User: The target is a bacterial carrier domain-containing protein.

Target sequence: MSGSQNEKLKYELKKLIIETCRKTVTPESVSDDEPILGSDSVLGLDSLDVLELSVVFKSRYGVRIADSKEALRVMKSINTLADIIQPE

Starting minibinder: PNFWVLFLPIPKNELEVKLIIGDPNVTIRFPLPFPKNGEGSSELMRELEKIAEEMHEDVKDTPDEDEILLKAVKYLRKMKKLIKEYAKKNQ

Structure prediction before any mutation:
């Protein structure tokens, strides 16, 4: 089962992002497949949020994101992020 | 651990803030509200350098690079806020 099919993992990711980045939205308001970066998204993550999250994801899940281009690709959506954490 | 902060003016009125933390090299870019030469921004640059000094003091005895990065995010957010406020004041 890939991470994007794991509803428990995806909910935990939403909670972790909200708490880490000090957002005021609820996990239920975050879509799995829509962008999480930029002012047009509910989470509205910026480059500093991405940097902070990369450290947290390394600590929690052992995921190493090699550079800023990969960080932007990996954090495109909750589904994308979940599949990186749990590829199978 | 070695820790360096570099402020690099770049084209399109942006400031590149480069953090050198042991092996990891982190680059953050902020839009600046002043000309490329930066003459109208000496007050801003002085305040940015002051924040960089505070950051250096906070991290100088921190051995873990990931912990240094987490601390640095706090100061980078202060820099972003300051640049944003300066931009509003100088419009």
């Amino acid at each position: 089962m890939s991470g994007s099919q794991n509803e428990k993992l995806k909910y935990e990711l939403k909670k972790l992002i909200i708490e880490t980045c000090r957002k005021t939205v609820t996990p239920e308001s975050v879509s799995d497949d829509e962008p999480i970066l930029g002012s047009d998204s509910v989470l509205g993550l910026d480059s500093l949020d991405v940097l902070e999250l990369s450290v947290v994801f390394k600590s929690r899940y052992g995921v190493r994101i090699a550079d800023s281009k990969e960080a932007l690709r990996v954090m495109k959506s909750i589904n994308t992020l979940a599949d990186i954490i749990q590829p199978e | 651990p070695n820790f360096w902060v570099l402020f690099l003016p770049i084209p399109k009125n942006e400031l590149e803030v480069k953090l050198i933390i042991g092996d990891p090299n982190v680059t953050i870019r902020f839009p600046l509200p002043f000309p490329k030469n930066g003459e109208g921004s000496s007050e801003l640059m002085r305040e940015l350098e002051k924040i960089a000094e505070e950051m250096h003091e906070d991290v100088k005895d921190t051995p873990d690079e990931d912990e240094i990065l987490l601390k640095a995010v706090k100061y980078l957010r202060k820099m972003k806020k300051l640049i944003k406020e300066y931009a509003k004041k100088n419009q």

Expert: Each effect described here rests on a computer's assessment of a predicted interface, so structures and outcomes alike are computed rather than measured.

User: Could p.Leu70Phe + p.Leu76Phe + p.Arg77Leu give the binder a tighter hold on the target?

Expert: No, the predicted hold is far looser, with no reliable placement on the target. All three positions lie in the binder's second helix. Originally, Leu70 rests on target Glu52 and Val55, Leu76 on target Leu48, and Arg77 forms salt bridges with target Asp49 and Glu52. Leucine cannot make those bridges, and two new rings may crowd the interface.

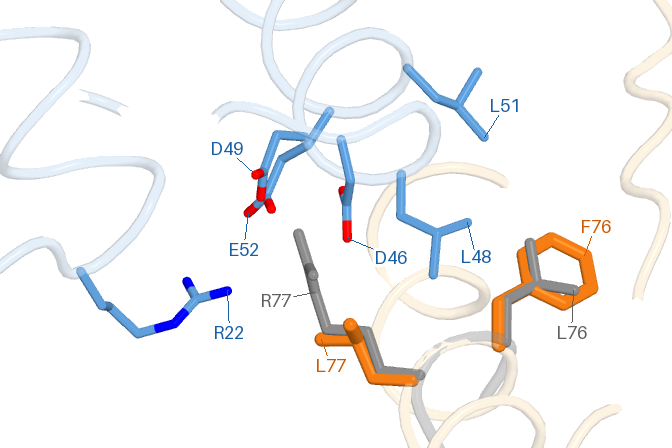
The variant's p.Arg77Leu and p.Leu76Phe are laid onto the earlier pose near target Leu48, Asp49 and Glu52, with old side chains gray, new ones orange and target residues blue. Dashes in these pictures mark polar contacts in a single prediction; the description keeps to bonds found in a majority of the models.

User: True or false: p.Ile28Thr + p.Asp66Glu + p.Arg77Met strengthens binding.

Expert: False; predicted binding is much weaker, and the pose is uncertain. Binder Ile28, in the third strand, lies against target Leu48, a greasy partner less suited to polar threonine. Glutamate lengthens the second-helix side chain that pairs with target Lys58, while methionine removes Arg77's charge. Any of these could contribute.

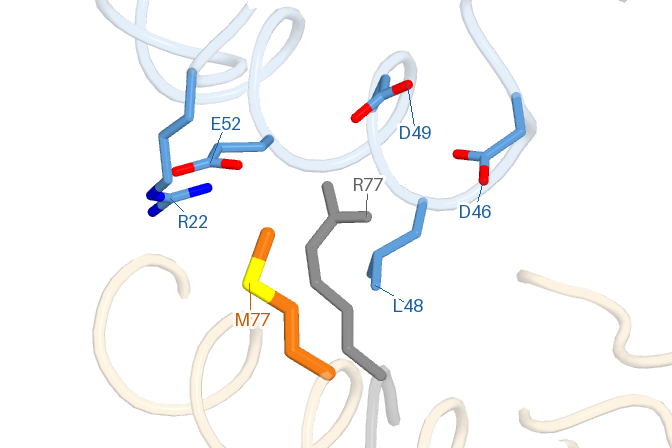
Binder p.Arg77Met is shown with target Leu48, Asp49 and Glu52.

User: Say what p.Asp66Phe + p.Val73Ala + p.Leu76Phe does to the interaction.

Expert: It loosens the modelled interaction sharply, leaving no trustworthy pose. Phenylalanine cannot replace binder Asp66's salt bridge to target Lys58. Alanine shortens Val73, which sits against target Leu51 and Glu52 from the middle of the helix, so it may leave a gap while Phe76 adds bulk a turn away.

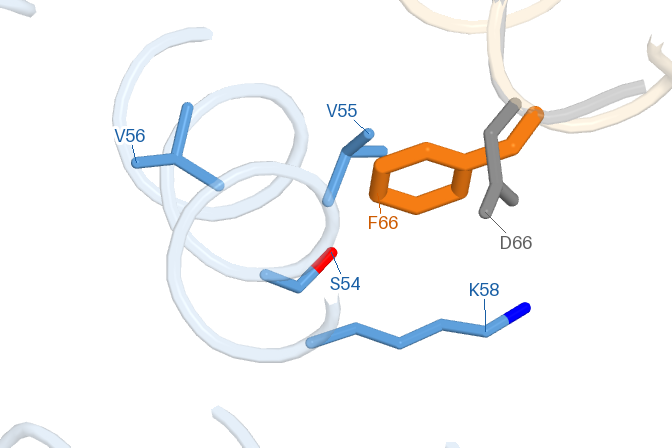
The variant's p.Asp66Phe is laid onto the earlier pose beside target Val55 and Lys58.

User: Could p.Ile28Leu + p.Asp66Gly + p.Arg77Leu tighten the hold?

Expert: No, the computed hold is far looser, and the binder finds no dependable position. Leucine reshapes the side chain facing target Leu48, and glycine tends to destabilize helices. Losing both binder Asp66 and Arg77 also removes the salt bridges to target Lys58, Asp49 and Glu52, a plausible cause.

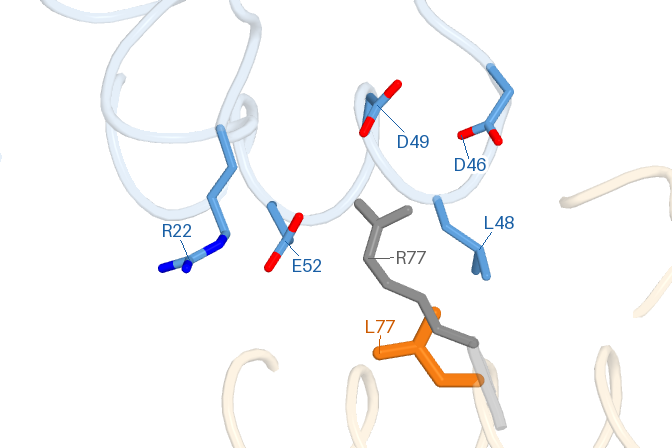
Binder p.Arg77Leu appears with target Leu48, Asp49 and Glu52.

User: True or false: p.Val73Phe + p.Leu76Gln + p.Arg77Lys strengthens binding.

Expert: False; binding is predicted to be far weaker, again without a credible pose. Lysine keeps the charge at binder position 77, but glutamine puts a polar group where Leu76 met target Leu48, and phenylalanine may be too large for Val73's place against target Leu51 and Glu52.

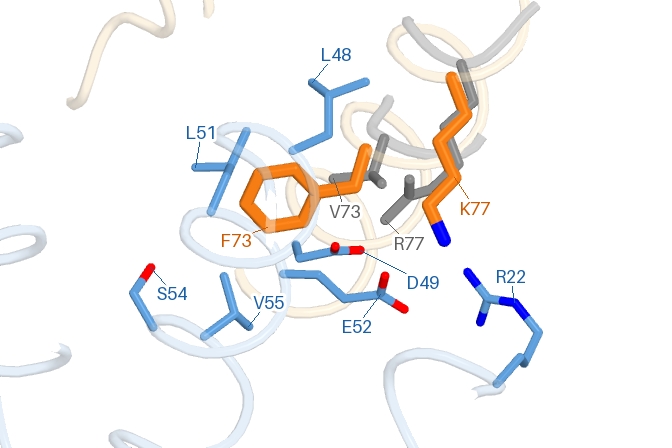
The variant's p.Arg77Lys and p.Val73Phe are laid onto the earlier pose near target Asp49, Leu51 and Glu52.

User: What does p.Leu19Ile + p.Pro24Gly + p.Glu39Gly do to the interaction?

Expert: It tightens the predicted interaction, and all three mutations carry forward in the best design so far. They sit in the binder's second strand, third strand and a loop, respectively, and none touches the target steadily before or after. Binder Leu69 gains a contact with target Leu51, perhaps through a small adjustment of the fold, but the contacts explain little here.

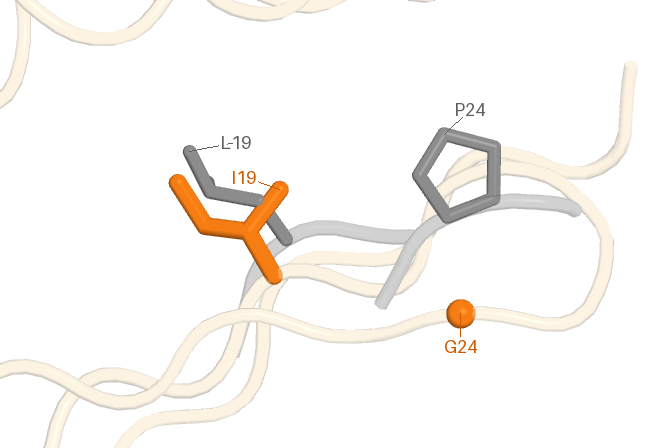
Binder p.Leu19Ile and p.Pro24Gly are shown, with no target residue close enough to draw.

User: Could p.Leu70Val + p.Val73Phe + p.Leu76Met give a tighter hold?

Expert: No, the modelled hold is far looser, with no convincing pose. These binder positions previously covered target Val55, Leu51, Glu52 and Leu48. All three replacements are hydrophobic, which suggests that shape matters too. Phe73 has now appeared in two large losses, though never alone.

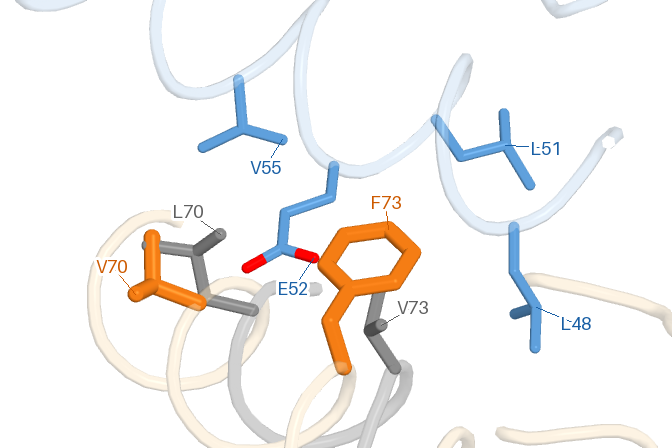
Binder p.Val73Phe and p.Leu70Val appear with target Leu51, Glu52 and Val55.

User: True or false: p.Val26Thr + p.Val73Pro + p.Leu76Phe strengthens binding.

Expert: False; predicted binding gets weaker, and the binder adopts a different pose. Its third-strand position 26 leaves target Leu51 for Ile65, where threonine hydrogen-bonds to the backbone. Binder Pro73 loses target Leu51 and only grazes Glu52, while Phe76 moves from target Leu48 to Glu52 and Val55. Proline may distort the helix, and the new contacts apparently do not make up for the old.

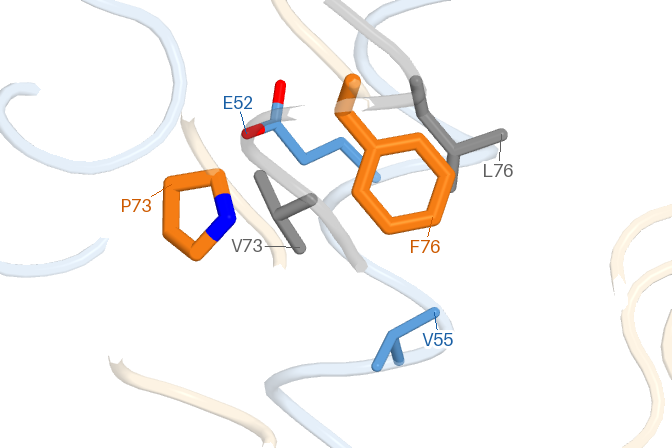
With the old binder laid onto the new pose, p.Leu76Phe and p.Val73Pro are shown near target Glu52 and Val55.

User: Say what p.Val26Met + p.Val73Ile + p.Lys80Arg does to the interaction.

Expert: It tightens the computed interaction greatly, and this becomes the best design so far. Binder Met26 keeps valine's contact with target Leu51 and also reaches Asp67 and Ser68. Ile73 retains target Leu51 and Glu52 with a slightly larger side chain. In the same helix, Lys80 paired only with target Asp46, whereas arginine's broad charged group bridges Asp46 and Asp49, and the residue also lies against Leu48.

The binder's third strand gains backbone hydrogen bonds, from Asn25 to target Ala66 and Ser68 and from Thr27 to Ser68. Meanwhile, binder Asp66 and Leu70 lose packing around target Val55. The grip seems to shift toward the strand, though no single mutation can be credited.

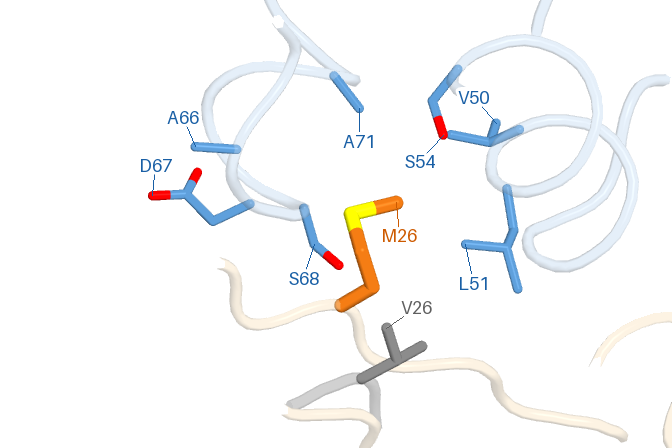
Binder p.Val26Met is shown with target Leu51, Asp67 and Ser68.

User: Could p.Leu69Phe + p.Leu76Phe + p.Arg80Ala tighten the hold?

Expert: No, the predicted hold is far looser, and the placement becomes unreliable. Alanine removes binder Arg80's bridges to target Asp46 and Asp49. The rings replace helix leucines that fitted against target Leu51 and Val55 from position 69, and Leu48 from position 76. Lost charge pairing and crowding are both plausible.

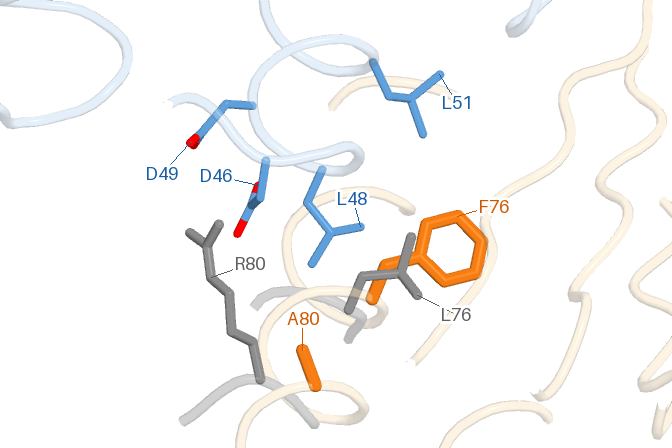
Binder p.Arg80Ala and p.Leu76Phe appear with target Asp46, Leu48 and Asp49.

User: True or false: p.Ile28Leu + p.Arg80Tyr strengthens binding.

Expert: False; modelled binding is much weaker. Binder Ile28 touched both target Leu48 and Leu51, but leucine keeps only Leu51. Uncharged Tyr80 loses both salt bridges and merely brushes target Asp46 and Leu48. Backbone hydrogen bonds also vanish, from binder Asn25 to target Ala66 and Ser68 and from Arg29 to target Ser47. Binder Arg77 picks up target Asp49, and Asp66 and Leu70 return to target Val55, apparently without compensating.

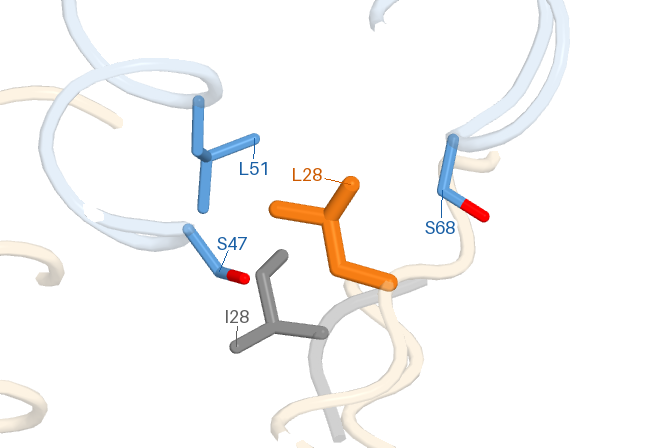
With the old binder laid onto the new pose, p.Ile28Leu is shown near target Ser47, Leu51 and Ser68.

User: What does p.Ile19Thr + p.Asp23Asn + p.Phe30Met do to the interaction?

Expert: It loosens the predicted interaction. Binder position 19 loses a faint contact with target Leu51, and neutral Asn23 drops a loop's salt bridge to target Arg64. In the third strand, Phe30 sat against target Leu48, which methionine hardly reaches. Binder Met26 gains target Val50, but thinner hydrophobic cover may outweigh that.

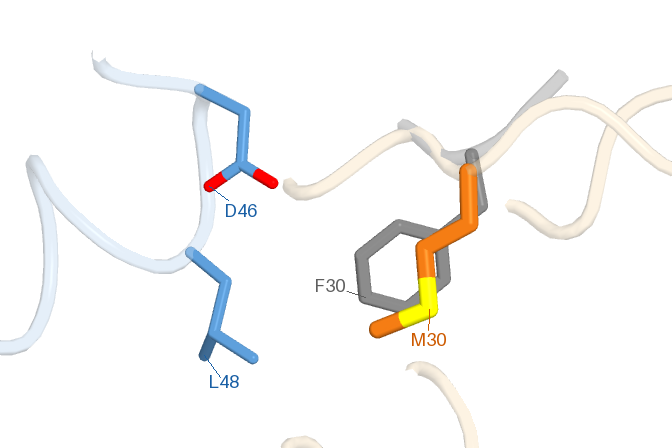
Binder p.Phe30Met appears with target Asp46 and Leu48.

User: Could p.Ile28Val + p.Arg77Lys give a tighter hold?

Expert: Yes, the computed hold is tighter, making this the best design so far. Binder Val28 keeps target Leu48 and Leu51 and adds Ser47, perhaps because a smaller branched side chain lets the strand settle closer. Lys77 preserves the bridge to target Glu52, lies against Leu48 and no longer has arginine's close approach to the like charge of target Arg22. Either mutation could drive the gain, and round five's loss now looks more likely to stem from the mutations accompanying Lys77.

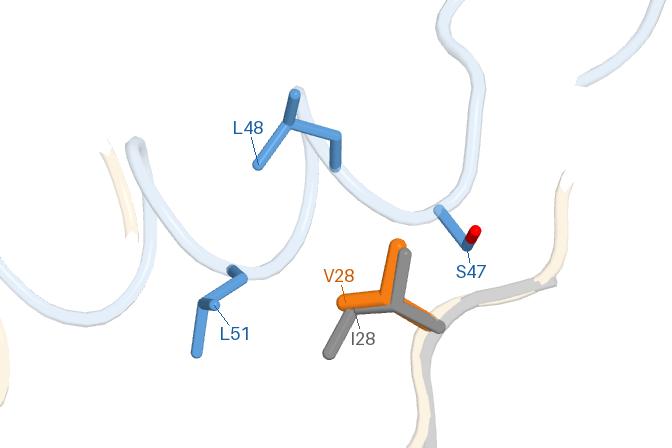
Binder p.Ile28Val is shown with target Ser47, Leu48 and Leu51.

User: True or false: p.Asp23Glu + p.Thr27Ile + p.Asn90His strengthens binding.

Expert: False; predicted binding is essentially unchanged, so these are not kept. Binder Ile27 retains threonine's hydrogen bond to target Ser68, which uses the binder's backbone. Position 90, at the helix's end, makes no steady contact either way. Glu23 loses the bridge to target Arg64, binder Asn25 its bond to target Ala66, and binder Leu69 its contact with target Leu51, all at little apparent net cost.

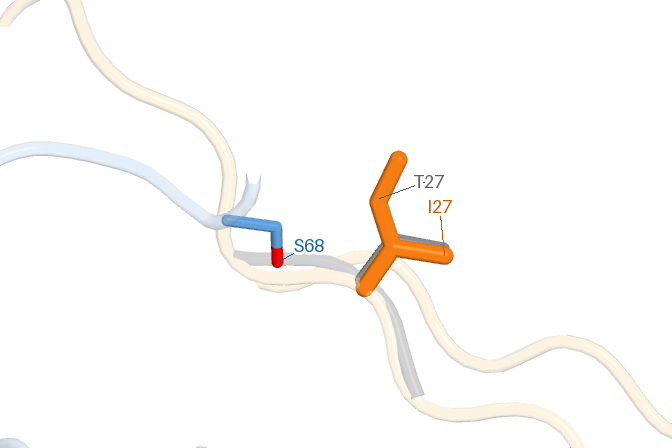
Binder p.Thr27Ile appears beside target Ser68.

User: Say what p.Trp4Phe + p.Ser41Gly does to the interaction.

Expert: It loosens the modelled interaction greatly. Neither binder position, in the first strand and a loop, steadily touches the target before or after. Yet binder Phe30 loses target Leu48, and Asp23 loses target Arg64. A smaller ring or a floppier loop might unsettle the fold, but the contacts do not establish why the loss is so large.

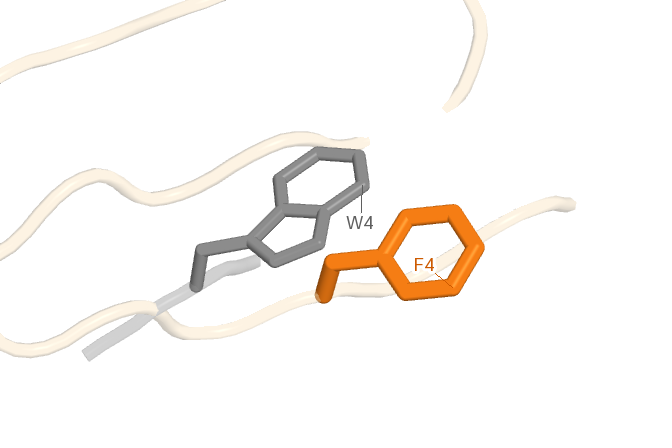
With the old binder laid onto the new pose, p.Trp4Phe is shown with no target residue close enough to draw.

User: Could p.Thr27Ile + p.Leu69Ile tighten the hold?

Expert: No, the predicted hold stays similar, and the pair is not kept. Binder Ile27 again preserves the backbone bond to target Ser68. Ile69 keeps target Leu51 but loses Val55, while binder Ile73 gains target Leu48. Binder Met26 slips from target Ser68, and the Asp23 bridge to target Arg64 disappears, again suggesting that this bridge is dispensable.

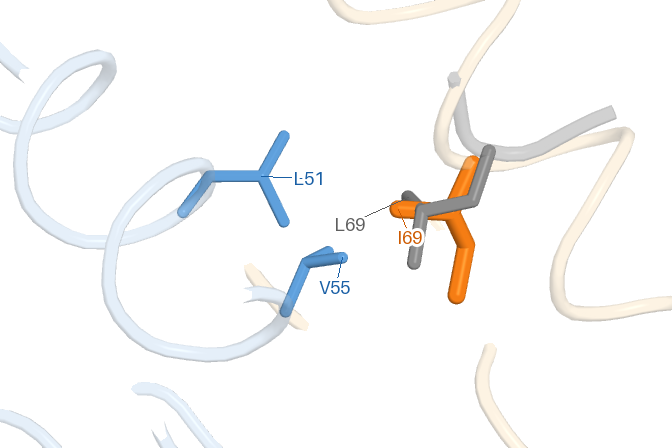
Binder p.Leu69Ile is shown with target Leu51 and Val55.

User: Which design is best overall, and what does this target want from a binder?

Expert: Round thirteen's design is best, with a confidently modelled interface and far better predicted binding than the start. It carries p.Leu19Ile + p.Pro24Gly + p.Val26Met + p.Ile28Val + p.Glu39Gly + p.Val73Ile + p.Arg77Lys + p.Lys80Arg.

Final sequence: PNFWVLFLPIPKNELEVKIIIGDGNMTVRFPLPFPKNGGGSSELMRELEKIAEEMHEDVKDTPDEDEILLKAIKYLKKMRKLIKEYAKKNQ

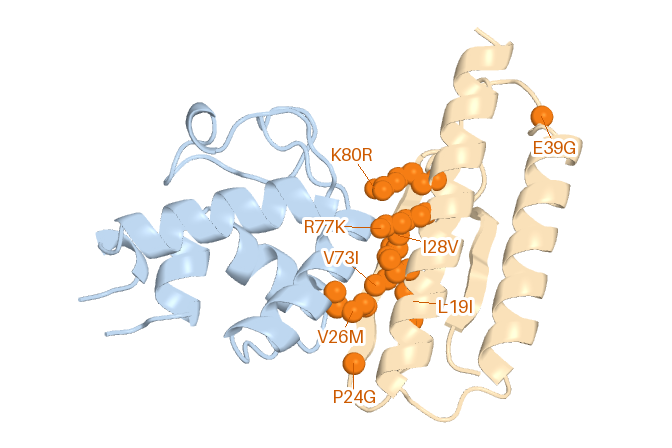
The whole final complex shows the target in pale blue and the binder in pale orange, with side chains that differ from the start as orange spheres.

The predictions favor a strand and a helix jointly covering target Leu48 and Leu51 with well-fitted hydrophobic side chains: binder Met26, Val28 and Phe30 on the strand, and Leu69, Ile73 and Leu76 on the helix. They also favor positive residues facing the target's acids, with binder Lys77 at Glu52 and Arg80 at Asp46 and Asp49. Binder positions 25, 27 and 29 supply backbone hydrogen bonds to target Ala66, Ser68 and Ser47, and position 27 accepts threonine or isoleucine.

Since mutations always come in groups, the warnings apply to combinations. The predictions disfavor those that remove the charge at binder position 77 or 80, put phenylalanine at 73 or 76, introduce proline at 73, or alter Trp4 and Ser41 together, even though those two make no steady contact with the target.